Fitting a nanobody to L-2-amino-thiazoline-4-carboxylic acid hydrolase

This site on bacterial L-2-amino-thiazoline-4-carboxylic acid hydrolase mixes greasy side chains and exposed backbone with charges of both signs. A binder has to cover the nonpolar surface without stranding polar groups away from water. All structures and binding effects here are evaluated by computer, and none is measured.

The target sequence is: MSEQGEKVKLRYCESGPLHLDFHRTTNGTIAYIREKYGVEFLREIIRRTAHDVYRAIHEDLKRGDPEHLVAHWQHFMEREEADFTISRDGEEITMVVRRCPAYAWVLKRGIVPDEAFCEQTIALNNAFAEGTPFEITTKVTGEGMCVQTIRRRRDDTK

The starting nanobody is: EVQLVESGGGLVQPGGSLRLSCAASGYTVSTYPHGWYRQAPGKGREFVAAIFRGGSTYYADSVKGRFTISRDNSKNTVYLQMNSLRAEDTAVYYCAAMGLRRDKDSYWGQGTQVTVSS

The predicted pose of the binder on its target:
Amino acid sequence: MSEQGEKVKLRYCESGPLHLDFHRTTNGTIAYIREKYGVEFLREIIRRTAHDVYRAIHEDLKRGDPEHLVAHWQHFMEREEADFTISRDGEEITMVVRRCPAYAWVLKRGIVPDEAFCEQTIALNNAFAEGTPFEITTKVTGEGMCVQTIRRRRDDTK
Amino acid sequence: EVQLVESGGGLVQPGGSLRLSCAASGYTVSTYPHGWYRQAPGKGREFVAAIFRGGSTYYADSVKGRFTISRDNSKNTVYLQMNSLRAEDTAVYYCAAMGLRRDKDSYWGQGTQVTVSS
């Protein structure tokens, strides 16, 4: 990672379909890192991605503003024609993903999602929460399905 | 040698049922995920259903609630039960042993024709 922000911003602003090989490459990279170096190393790489590549999102979260992350979720899921809903209940923001587009994409090509495939979301969201007033969690509810939640920490929840 | 042989296709009326079989040889079906795919004339290959090593399943939206993928390890065979068939289900159906080839690619069967017509 060299220059943050500007490179990440360009990816956030893109419209149209994702490149055909993106999800295949992502799955293959996850599998390689997990097999060669273990899942803990994979999570560290993803943690660095959250803080460096997606720095603009992480900085907004550190300021107490989750809206850049929510916009990123909305944009990605719409671009990928996912089956999802984002809802709000007070300060809690929830995304229900009923058909994960990355998961569906690799299966359409006869490619097996790696056992750590969802770490690209789970570890990323965990890392986004670091150093922020938020808890950001991912619960895998089935094959290609999850619930992601942004919740503000309370002072007395430690 | 790895082989996958599909059977059970045929002609059926709308609303009818068929069960497809995918008999595997040269490996043990429980060690790999398996999928059913279909290809209609003039269209690309479409994902239908998958069963993973642990037995969890995943279905395309177009077949959820109508199709069931299953596995019988004692017969080394994967099945696709197709109920409430519609004209748009007409296709050649392929079984795939997913991730068995190098680079996580699949081995594919020869396919079995399913035709749904009134």

Numbering is sequential along each chain, not by an antibody scheme. Every mutation is in the binder, and each mutant is compared with the parent sequence, the best design so far.

The first mutant combines p.Phe52Tyr, p.Ser56Ile, p.Met98Asp and p.Lys104Arg. In CDR2, Phe52 rests on target Tyr103, Leu107 and Glu143, and Ser56 hydrogen-bonds to that glutamate. In CDR3, Met98 covers target Leu107 and Gly110, while Lys104 pairs with target Glu35 near Arg34. The set is predicted to be very harmful. No reliable pose emerges; placing aspartate against nonpolar surface may be costly, but no mutation is isolated.

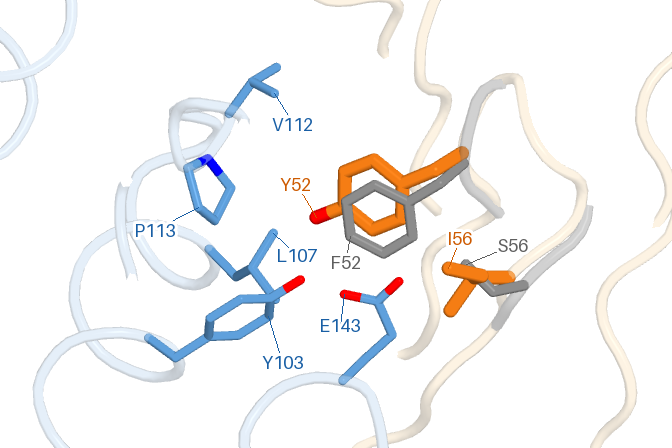
Mutations p.Phe52Tyr and p.Ser56Ile on the parent's pose, near target Tyr103, Leu107 and Glu143, with old side chains gray, new ones orange and target residues blue. The close-ups each come from a single predicted structure, whose polar contacts are dashed; the text counts only contacts that most of the models share.

Next come p.Pro33Thr, p.Tyr58Phe, p.Asp103Asn and p.Ser106Pro. Pro33 in CDR1 touches target Val112, Tyr58 in CDR2 lies against target Leu107 and Glu143, Asp103 has no steady partner, and Ser106 hydrogen-bonds to the backbone of target Gly110. This mutant is a better predicted binder and becomes the parent sequence.

Thr33 keeps its predecessor's contact, Phe58 additionally reaches target Arg99 and Ala104, and Pro106 packs against Gly110 without the hydrogen bond. Asn103 hydrogen-bonds to target Arg24 and Asn27 and rests on Gly28. Binder Arg102 takes over the Glu35 salt bridge from Lys104, also nearing target Arg34, while binder Tyr37 stops packing on Gly110. The broader ring contact and new hydrogen bonds plausibly help, though the credit cannot be divided.

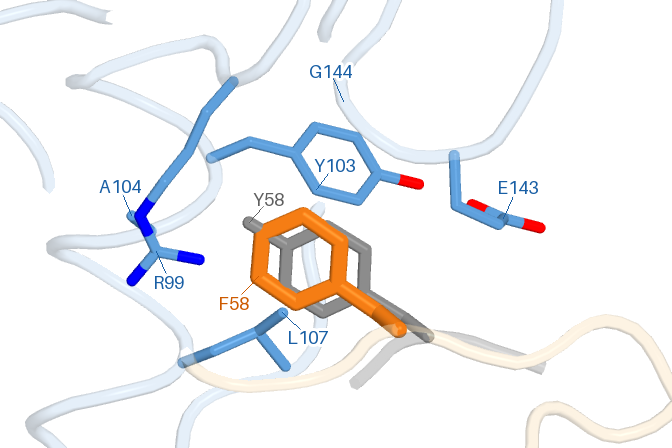
Mutation p.Tyr58Phe beside target Arg99, Ala104, Leu107 and Glu143.

The pair p.Ser56Tyr and p.Gly99Asn replaces the serine bonded to target Glu143 and a CDR3 glycine that grazes target Val112. Predicted binding is much poorer, with no dependable placement. Both side chains grow, so crowding at either position could be responsible.

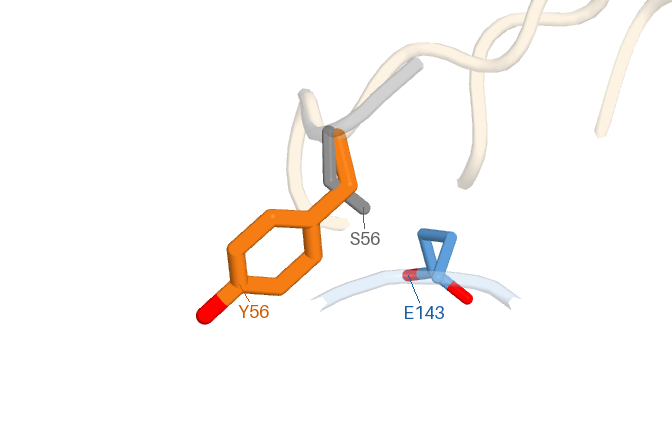
Mutation p.Ser56Tyr on the parent's pose, beside target Glu143.

On its own, p.Phe52Val removes the ring lying across target Tyr103, Leu107, Val112 and Glu143. It is predicted to be strongly harmful, and the complex becomes uncertain. Valine is nonpolar too, but probably too short to span this patch.

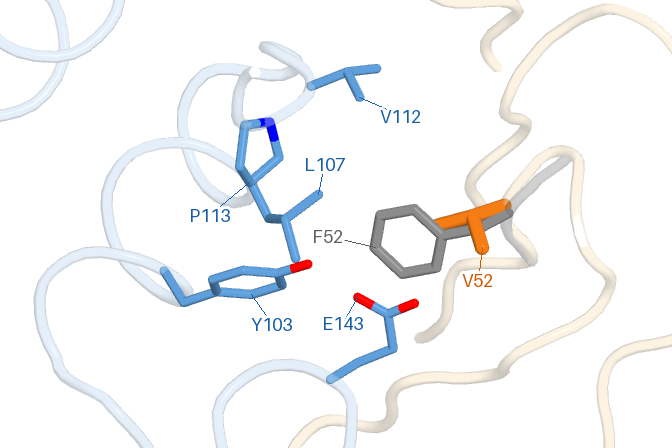
Mutation p.Phe52Val on the parent's pose, facing target Tyr103, Leu107 and Val112.

In CDR3, p.Asp105Thr replaces an aspartate that forms a salt bridge with target Arg24. The change is predicted to be harmless but no improvement, so the parent sequence stays. Thr105 only brushes target Arg24, Arg109, Gly110 and Ile111, and binder Arg102 is no longer close to target Arg34. The bridge seems dispensable, perhaps because water competes well for exposed charges.

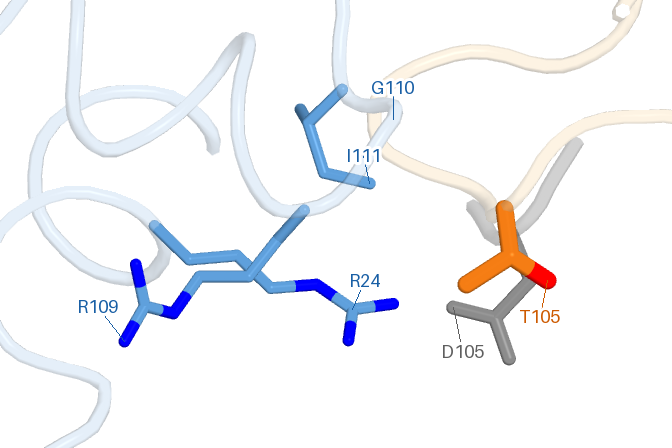
Mutation p.Asp105Thr near target Arg24, Arg109 and Ile111.

With p.Thr57Asn and p.Phe58Gly, the residues replaced are a threonine skimming target Glu143 and the ring against target Arg99, Ala104, Leu107 and Glu143. The result is a far poorer predicted binder without a convincing pose. Losing the ring is the likelier cause, although the mutations are not separated.

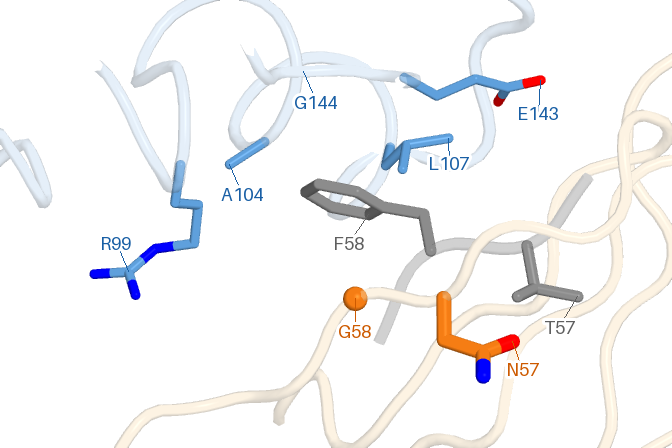
Mutations p.Phe58Gly and p.Thr57Asn near target Arg99, Leu107 and Glu143.

The mutation p.Lys104Leu alters a lysine that now only grazes target Arg24, Gly110 and Ile111. It is predicted to be very harmful, leaving no trustworthy complex. Such faint contacts do not explain the loss; lysine may instead support the shape or solvation of CDR3.

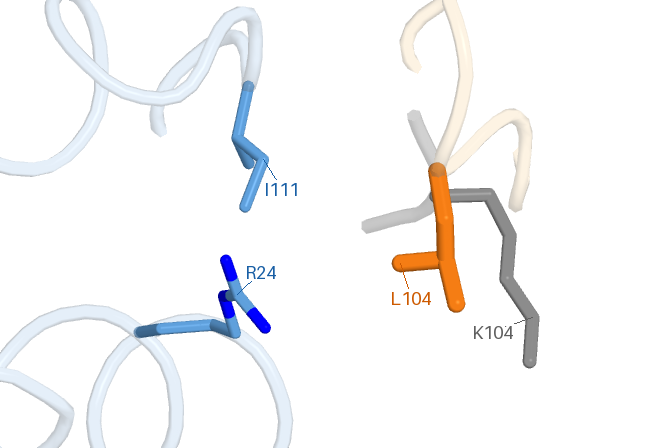
Mutation p.Lys104Leu near target Arg24 and Ile111.

Together, p.Phe52Leu and p.Phe58Ile exchange the CDR2 rings flanking target Leu107 and Glu143 for branched aliphatic groups. This mutant is a much poorer predicted binder and finds no settled position. Greasiness alone appears insufficient, and flat aromatic faces may fit better.

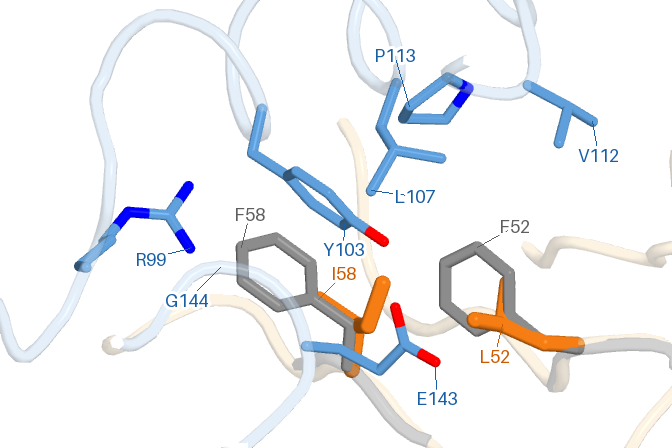
Mutations p.Phe52Leu and p.Phe58Ile on the parent's pose, around target Tyr103, Leu107 and Glu143.

Another mutant carries p.Lys104Gly and p.Pro106Ser, changing the lightly engaged lysine and the proline against target Gly110. The prediction is one of severe harm, with no credible pose. Serine served at 106 in the starting design, so suspicion falls on losing lysine, though both changes could loosen the loop.

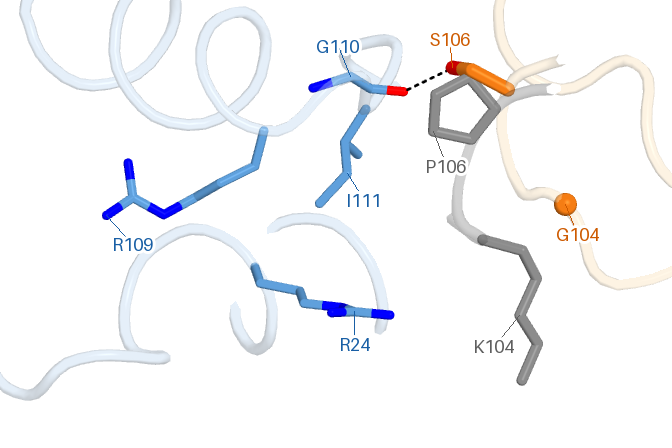
Mutations p.Lys104Gly and p.Pro106Ser near target Arg24, Gly110 and Ile111.

With p.Phe52Asn, a small amide replaces the ring over target Tyr103, Leu107, Val112 and Glu143. Predicted binding falls sharply, and no firm placement remains. Like valine, asparagine probably covers too little, and its polarity is ill suited to this patch.

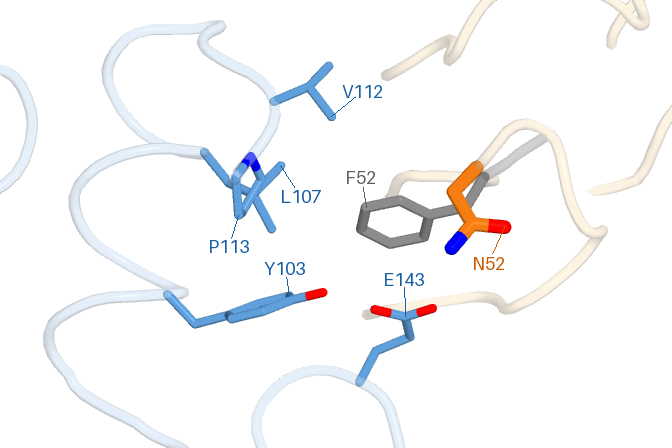
Mutation p.Phe52Asn on the parent's pose, facing target Tyr103, Leu107 and Val112.

The mutations p.His34Asn and p.Asp105Glu change a CDR1 histidine with no steady target contact and the aspartate paired with target Arg24. They are predicted to be helpful, and both enter the parent sequence. Asn34 also lacks a steady partner, Glu105 merely brushes target Ile111, and binder Phe52 loses its packing on target Tyr103. These contacts do not account for the gain, but again the Arg24 bridge looks optional.

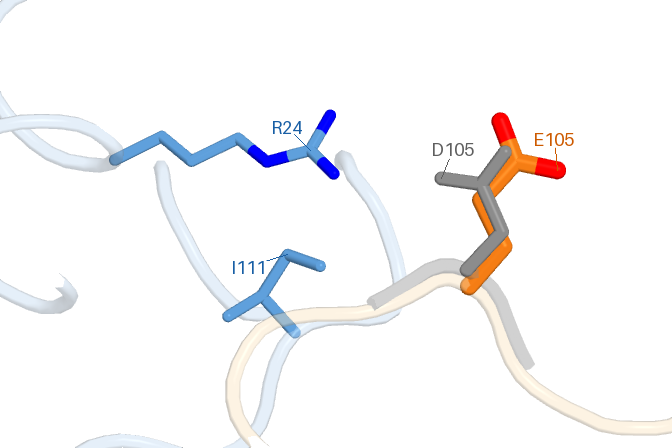
Mutation p.Asp105Glu near target Arg24 and Ile111.

At the proline resting on target Gly110, p.Pro106His introduces an imidazole. The mutant is a far poorer predicted binder whose pose is unresolved. Proline and serine are both compact, so histidine may be too bulky this close to the target backbone.

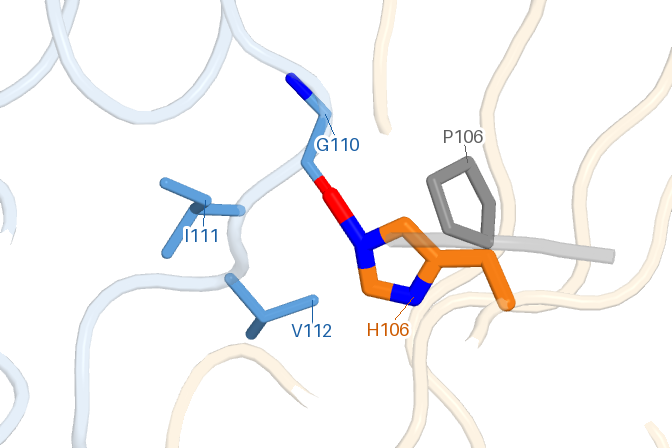
Mutation p.Pro106His beside target Gly110, Ile111 and Val112.

Back in CDR2, p.Phe52His and p.Ser56Thr alter the ring on target Leu107 and Glu143 and the serine bonded to that glutamate. The pair is predicted to be highly harmful, and no clear binding mode survives. Histidine may be too polar, or threonine's extra methyl may crowd the site.

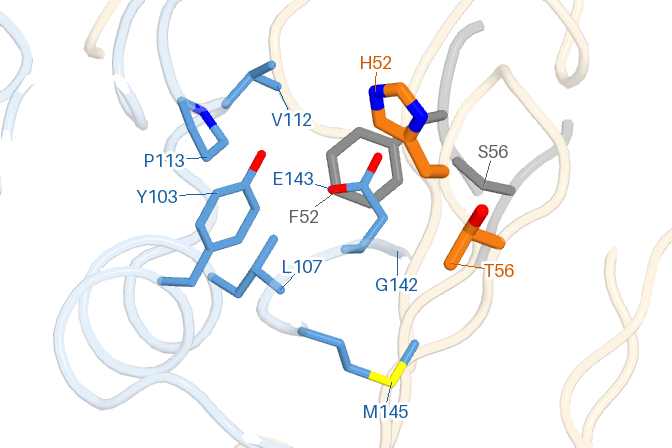
Mutations p.Phe52His and p.Ser56Thr near target Tyr103, Leu107 and Glu143.

Alone, p.Ser56Gly removes the side chain that hydrogen-bonds to and packs against target Glu143. This is predicted to be helpful, and the mutant becomes the parent sequence. Gly56 hardly meets the glutamate, but binder Phe52 regains target Tyr103 and Val112. Extra room or backbone freedom probably lets the ring settle. That fits the poorer mutants with larger residues at 56, although each carries other mutations.

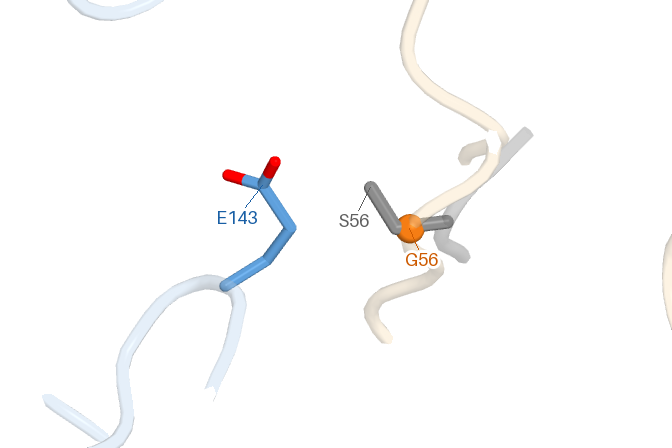
Mutation p.Ser56Gly beside target Glu143.

A further mutant joins p.Phe58Lys, p.Gly99Ala, p.Asn103Asp and p.Lys104Glu. Phe58 now contacts target Arg99, Tyr103, Ala104, Leu107, Glu143 and Gly144, and Asn103 bonds to target Arg24 and Asn27. Gly99 grazes target Val112, and Lys104 skims target Gly110 and Ile111. Predicted binding is far poorer, with no reliable arrangement. Losing the ring, the amide or the lysine's charge could each contribute.

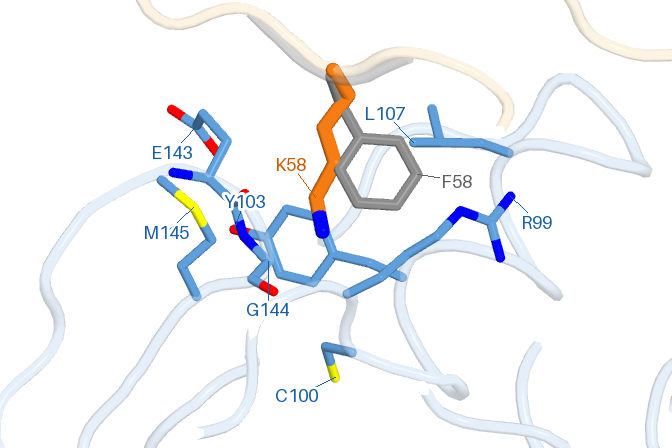
Mutation p.Phe58Lys on the parent's pose, near target Arg99, Leu107 and Glu143.

The best design overall carries p.Pro33Thr, p.His34Asn, p.Ser56Gly, p.Tyr58Phe, p.Asp103Asn, p.Asp105Glu and p.Ser106Pro. It is a far better predicted binder than the start, although its modelled interface is only moderately certain.

Its sequence is: EVQLVESGGGLVQPGGSLRLSCAASGYTVSTYTNGWYRQAPGKGREFVAAIFRGGGTFYADSVKGRFTISRDNSKNTVYLQMNSLRAEDTAVYYCAAMGLRRNKEPYWGQGTQVTVSS

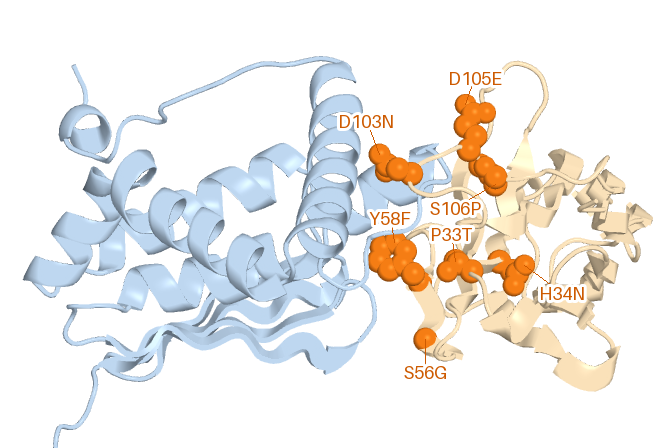
The final complex, with the target pale blue, the binder pale orange and side chains that differ from the start as orange spheres.

For this target, the predictions favor phenylalanines at binder positions 52 and 58 around target Tyr103 and Leu107, with glycine at 56 beside target Glu143. Binder Thr33, Phe47, Met98 and a compact Pro106 extend the packing over target Leu107, Gly110 and Val112, and binder Tyr37 bonds to the Leu107 backbone. Around this core, the favored design uses the Asn103 amide against target Arg24 and Asn27, and pairs binder Arg102 with target Glu35 and binder Asp61 with target Arg99, though none of these is tested alone.

The predictions argue against smaller or more polar replacements for the rings, against bulk at 106 and probably 56, and against replacing binder Lys104 despite its slight contact. They do not require a salt bridge from position 105 or a hydrogen bond from position 56.